# Tuning a minibinder against a HIT family hydrolase

Our target is a HIT family hydrolase from Corynebacterium callunae: MASVFTKIINGELPGRFVYRSENVVAFLSIEPLTYGHTLVVPVAEVDRWTDLPQGIWAEVNEAAQLIANAIMKAFDAPRCGYIIAGFDVPHTHIHLFPTDKMADYNFANALAADATDPAKMDDAAARIAQALEGLVD

We start from this 63-residue minibinder: MKKESKKIKKLLKGYPEIIKKIKYKKSGSSYKFTVIDENGQKVLFIVPESEAEEVLKILKKKK

The site has two parts. One is a target strand, Val18 through Arg20, flanked by the loop residues Phe17, Ser21 and Glu22. The other is a target helix that presents Ala125, Ala129, Gln130, Leu132, Glu133 and Val136. The binder lays its third strand alongside the target strand, backbone to backbone.

Every structure and binding effect here comes from computation, and none is an experimental measurement. Each trial mutates the binder and is compared with the best design so far, which we call the parent.

## Glu4 to Lys

We begin with Glu4 to Lys, and the result is a predicted loss. In the parent, this glutamate on the first helix rests against target Arg20 and Ser21 and forms a salt bridge with the arginine. The variant cannot be placed reliably on the target, plausibly because lysine turns that attraction into repulsion.

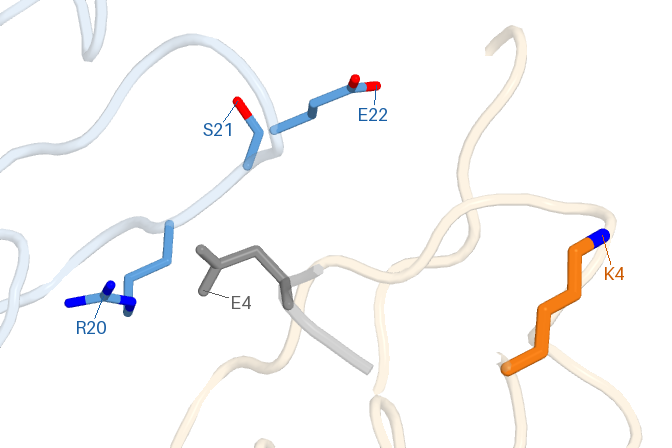
Glu4 to Lys is overlaid on the parent's pose, with the old side chain gray, the new one orange, and target Arg20, Ser21 and Glu22 blue. Only one of the repeated predictions is pictured each time, with dashes for its possible hydrogen bonds; the text counts only contacts that most of the models share.

## Gly14 to Asn

With Gly14 to Asn, the modelled interface improves. Neither residue keeps a steady contact with the target from this position in the first helix, so the contacts do not explain the gain. We carry Asn14 forward in the new parent.

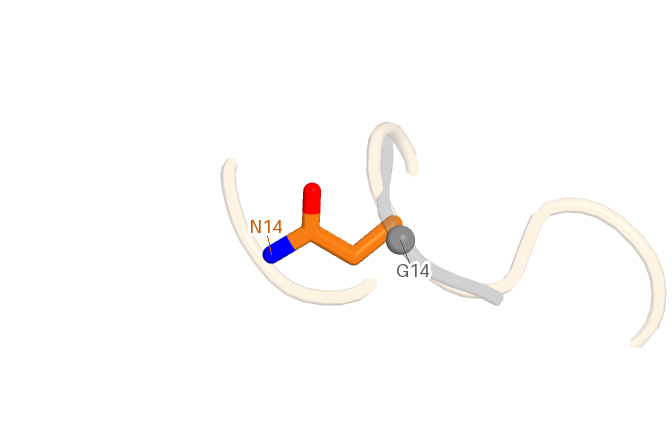
Gly14 to Asn is shown with no target residue near enough to draw.

## Glu4 to Ser and Lys42 to Leu

Together, Glu4 to Ser and Lys42 to Leu give a large predicted loss. Binder Lys42, on the third strand, lies against target Ala129, hydrogen bonds to Gln130 and forms a salt bridge with Glu133. Leucine cannot make those polar contacts, and serine gives up the charge facing target Arg20. No dependable pose emerges, and we cannot divide the blame.

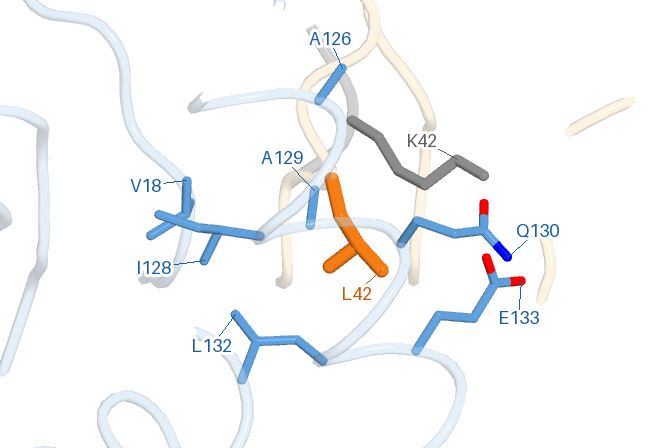
Lys42 to Leu is overlaid on the parent's pose near target Ala129, Gln130 and Glu133.

## Glu4 to Asp and Ile46 to Leu

Pairing Glu4 to Asp with Ile46 to Leu is predicted to destabilize the complex greatly. Binder Ile46 sits against target Tyr19 and Ser21, and its backbone hydrogen bonds to that of Arg20. Both mutations preserve chemical character, but aspartate has a shorter reach and leucine branches at a different carbon. Either might matter, and the variant's placement is too uncertain to tell.

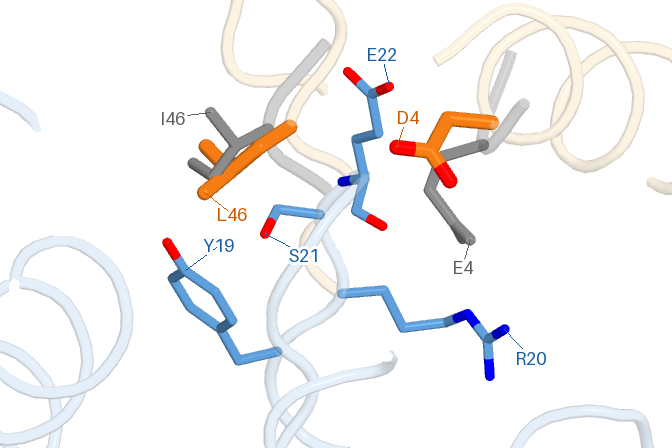
Glu4 to Asp and Ile46 to Leu are overlaid on the parent's pose beside target Tyr19 through Glu22.

## Val43 to Glu

After Val43 to Glu, the modelled interface deteriorates sharply. The parent's valine, on the third strand, nestles against target Phe17, Val18, Tyr19 and Arg20. The variant finds no convincing pose. Despite the nearby arginine, this largely hydrophobic patch is probably a costly place to strip water from a carboxylate.

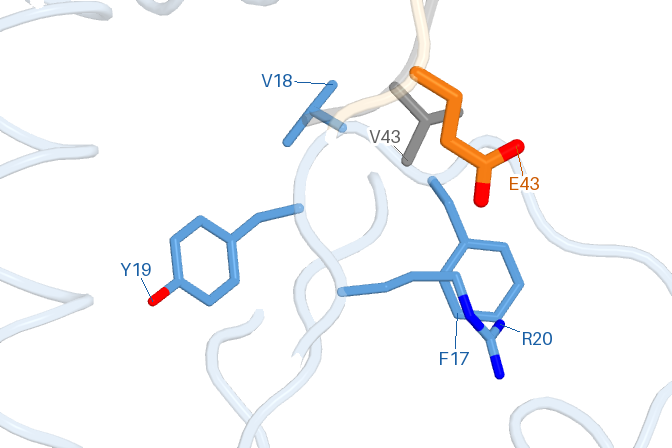
Val43 to Glu is overlaid on the parent's pose among target Phe17, Val18, Tyr19 and Arg20.

## Lys42 to Ile and Leu44 to Tyr

Lys42 to Ile with Leu44 to Tyr brings a large predicted loss. Binder Leu44 is central to the strand pairing, making backbone hydrogen bonds with target Val18 and Arg20 while touching Tyr19 and Leu132. Tyrosine may be too bulky there, and isoleucine cannot keep the salt bridge to target Glu133. With no trustworthy pose, both explanations remain inferences.

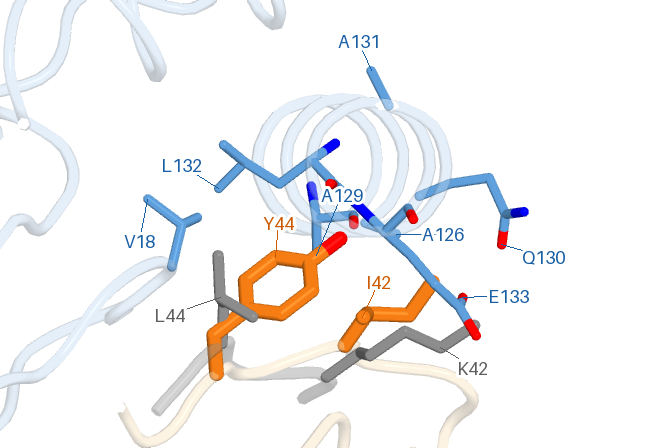
Leu44 to Tyr and Lys42 to Ile are overlaid on the parent's pose near target Val18, Ala129, Leu132 and Glu133.

## Leu44 to Val and Phe45 to Tyr

Combining Leu44 to Val with Phe45 to Tyr is predicted to destabilize the complex. Valine may fall short of target Tyr19 and Leu132, which leucine reaches. Next door, binder Phe45 leans on target Arg20, and tyrosine adds a hydroxyl to that ring. The new contacts are uncertain, and this trial cannot separate the mutations.

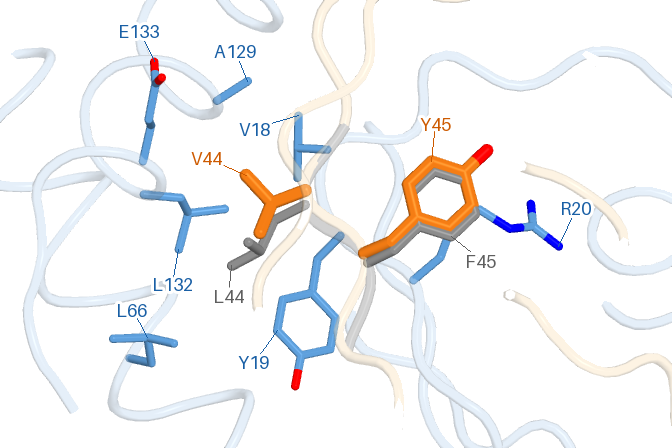
Leu44 to Val and Phe45 to Tyr appear with target residues including Val18, Tyr19, Arg20 and Leu132.

## Lys23 to Glu

Lys23 to Glu produces a large predicted loss. From the binder's first strand, the lysine forms a salt bridge with target Glu133. The variant has no reliable placement, and the likely reason is that one acid would now face another.

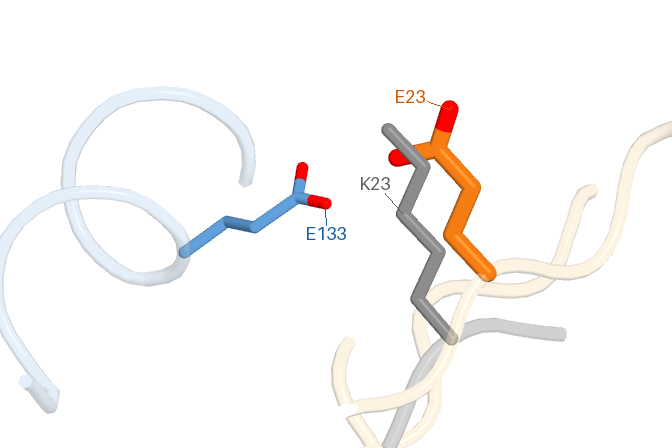
Lys23 to Glu is shown with target Glu133.

## Ile46 to Leu

Now we take Ile46 to Leu alone, and the modelled interface deteriorates severely. The parent's contacts with target Tyr19, Arg20 and Ser21 give way to an uncertain pose. This mutation could therefore account for the earlier loss alongside Glu4 to Asp, though that does not clear aspartate. Isoleucine branches at its beta carbon, a shape that favors strands, and leucine may support the pairing less well.

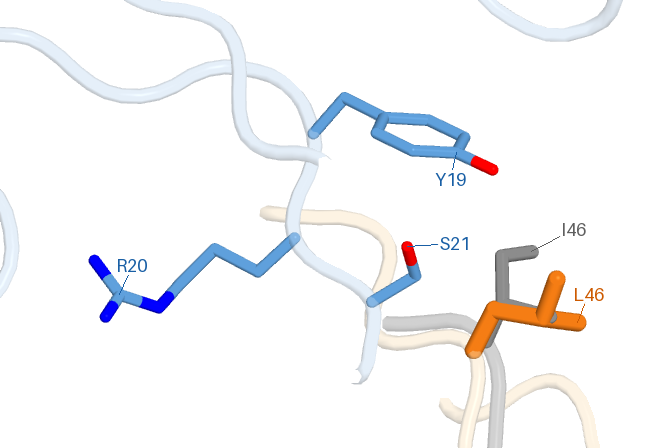
Ile46 to Leu is shown beside target Tyr19, Arg20 and Ser21.

## Lys23 to Arg and Lys42 to Ala

Lys23 to Arg together with Lys42 to Ala is predicted to destabilize the complex strongly. Both parent lysines form salt bridges with target Glu133. Arginine keeps the charge in a different shape, while alanine removes it, and no clear pose results. Every variant lacking binder Lys42 fares badly, but each carries a second mutation.

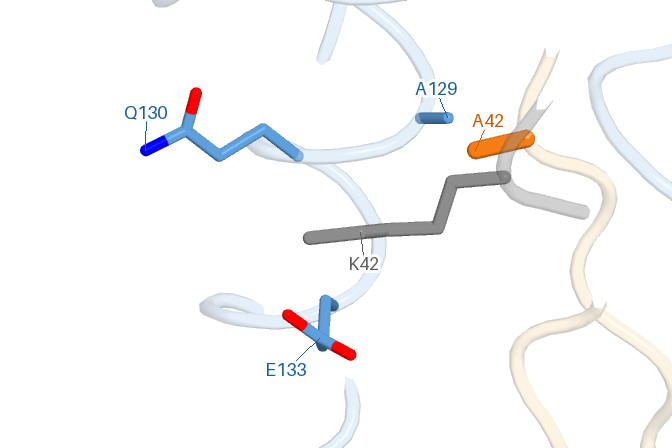
Lys42 to Ala is shown with target Ala129, Gln130 and Glu133.

## Ile46 to Val

Ile46 to Val gives a predicted gain. Valine keeps the packing against target Tyr19 and the backbone hydrogen bond with Arg20, while letting go of Ser21. Notice that valine and isoleucine share the beta branch that leucine lacks. That suggests branching matters here, although the contacts do not show why the smaller residue does better. Val46 joins the parent.

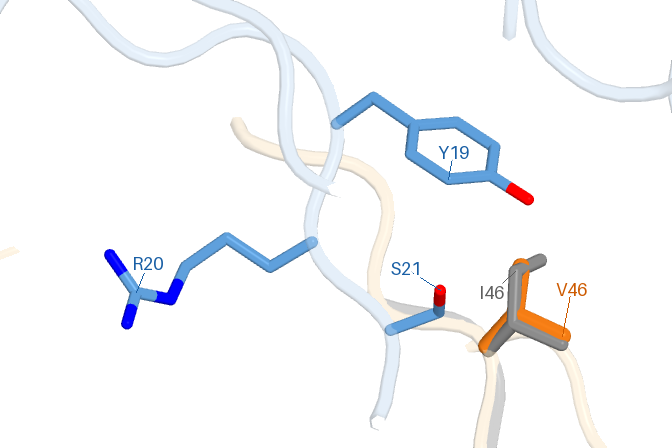
Ile46 to Val is shown beside target Tyr19, Arg20 and Ser21.

## Lys7 to Arg and Lys32 to Arg

With Lys7 to Arg and Lys32 to Arg, the modelled interface improves greatly. On the binder's first helix, Lys7 only grazes target Arg20, whereas Arg7 packs against it. Their like charges are close, but flat guanidinium groups can stack, which may offset the repulsion. On the second strand, Lys32 rests on target Val136, whereas Arg32 just brushes target Leu66, Leu135 and Val136.

Other contacts shift too. Binder Lys23 and Lys42 gain packing against target Glu133, and binder Lys25 moves its packing from target Asp137 to Val136. Binder Met1 leaves target Glu22, and Lys42 loses its hydrogen bond to target Gln130. We cannot credit either arginine alone, and both go forward.

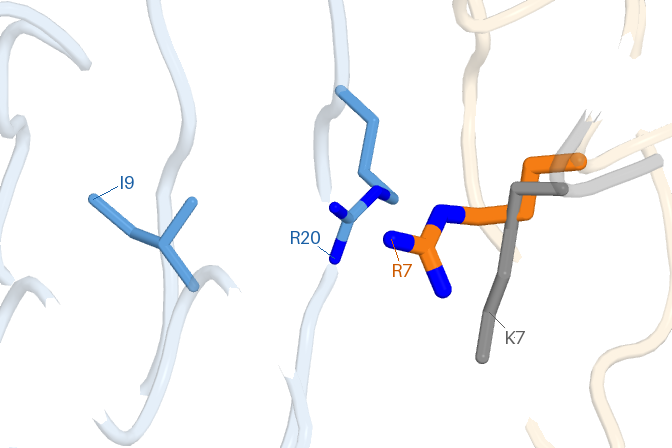
Lys7 to Arg is shown with target Ile9 and Arg20.

## Lys9 to Glu and Leu11 to Ile

Lys9 to Glu plus Leu11 to Ile yields a large predicted loss. In the parent, neither of these first-helix positions steadily touches the target. Afterwards, binder Glu9 still does not, and Ile11 only skims target Arg20.

The larger changes lie elsewhere. Binder Glu4 and Arg7 stop packing against target Arg20, and binder Lys23 loses its salt bridge to target Glu133. New contacts with target Val136 and Gln130 apparently do not compensate. Perhaps the mutations alter how the helix sits.

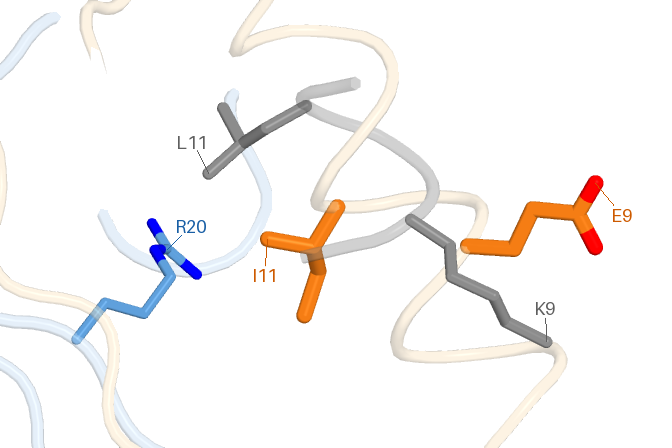
Leu11 to Ile and Lys9 to Glu appear with target Arg20, with the parent overlaid on the new pose.

## Leu11 to Ile

On its own, Leu11 to Ile is predicted to destabilize the complex. Neither residue holds a lasting target contact, so the interface offers no explanation, though beta branching generally suits helices poorly. The loss is smaller than for the pair, suggesting that Lys9 to Glu adds to the damage there.

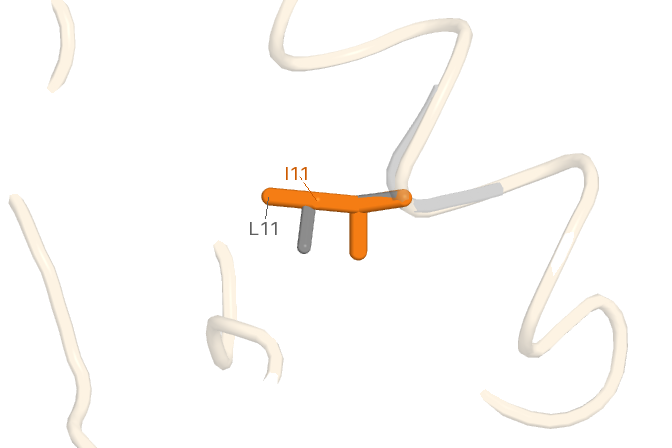
Leu11 to Ile is shown with no target residue within drawing range.

## Thr34 to Met

When we mutate Thr34 to Met, the modelled interface deteriorates. Threonine, on the second strand, touches target Glu133, and methionine also reaches Leu132 and Val136. The binder further gains hydrogen bonds to target Gln130 and the Asp137 backbone, and its Tyr15 meets target Arg20.

However, binder Glu4 loses its salt bridge to target Arg20 and its packing against Arg20 and Ser21. Extra contact on one side seems to cost a more valuable interaction on the other.

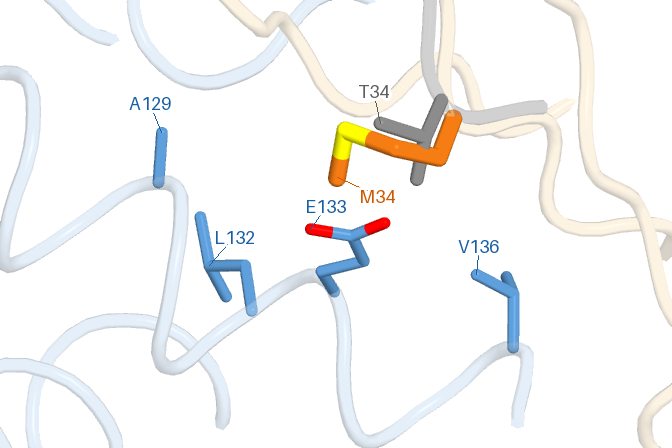
Thr34 to Met is shown with target Ala129, Leu132, Glu133 and Val136.

## Ser30 to Lys

Ser30 to Lys leaves the modelled interface essentially unchanged. The serine, on the second strand, has no regular target partner, and lysine makes only glancing contact with target Glu59. That is probably too marginal for the opposite charges to help, and we keep the parent.

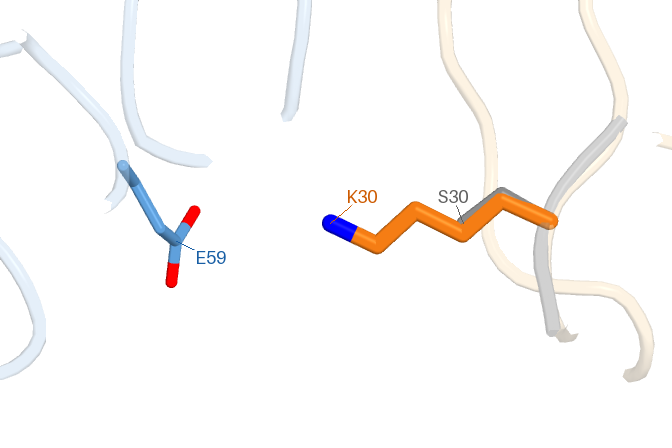
Ser30 to Lys is shown with target Glu59.

## Phe45 to Tyr

Phe45 to Tyr by itself is a predicted loss. Both rings lie against target Arg20, so the contacts leave the difference unexplained. The hydroxyl may lose water without finding a good partner. We keep phenylalanine.

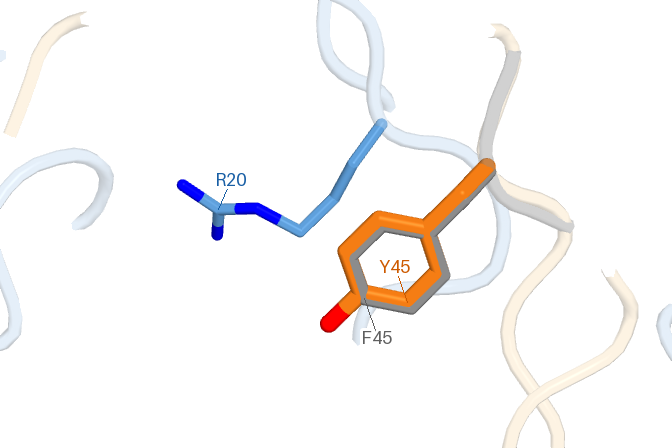
Phe45 to Tyr is shown with target Arg20.

## Gly14 to Asn, Ile46 to Val, Lys7 to Arg and Lys32 to Arg together

The best design carries these four mutations: MKKESKRIKKLLKNYPEIIKKIKYKKSGSSYRFTVIDENGQKVLFVVPESEAEEVLKILKKKK

It represents a large predicted gain over the start, and its interface is modelled with confidence.

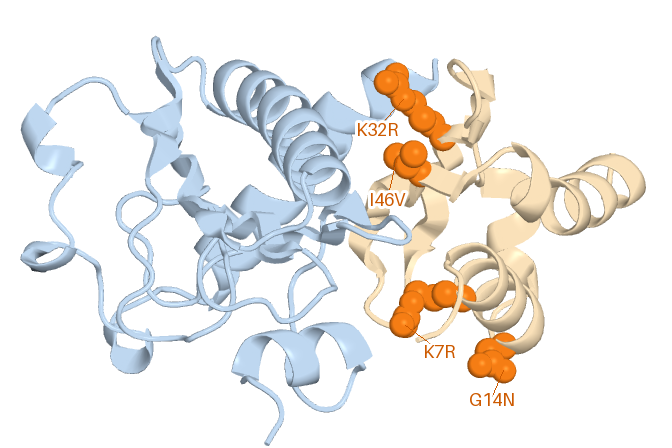
The whole final complex shows the target in pale blue, the binder in pale orange, and side chains that differ from the start as orange spheres.

So what does this target want? The predictions favor a binder strand that pairs with the backbone of target Val18 and Arg20 and carries closely fitted hydrophobic side chains: Val43, Leu44, Phe45 and a beta-branched residue at 46, preferably valine. Around that strand they favor complementary charges, with binder Glu4 facing target Arg20, and binder Lys23 and probably Lys42 facing target Glu133. They also favor arginines at binder positions 7 and 32, tested only together, and asparagine at 14.

On the binder, the predictions argue against reversing the charges at 4 and 23, putting an acid at 43, adding a hydroxyl at 45, or lengthening 34 to methionine. They also warn against treating leucine and isoleucine as interchangeable: helix position 11 prefers leucine, while strand position 46 does far better with a beta branch.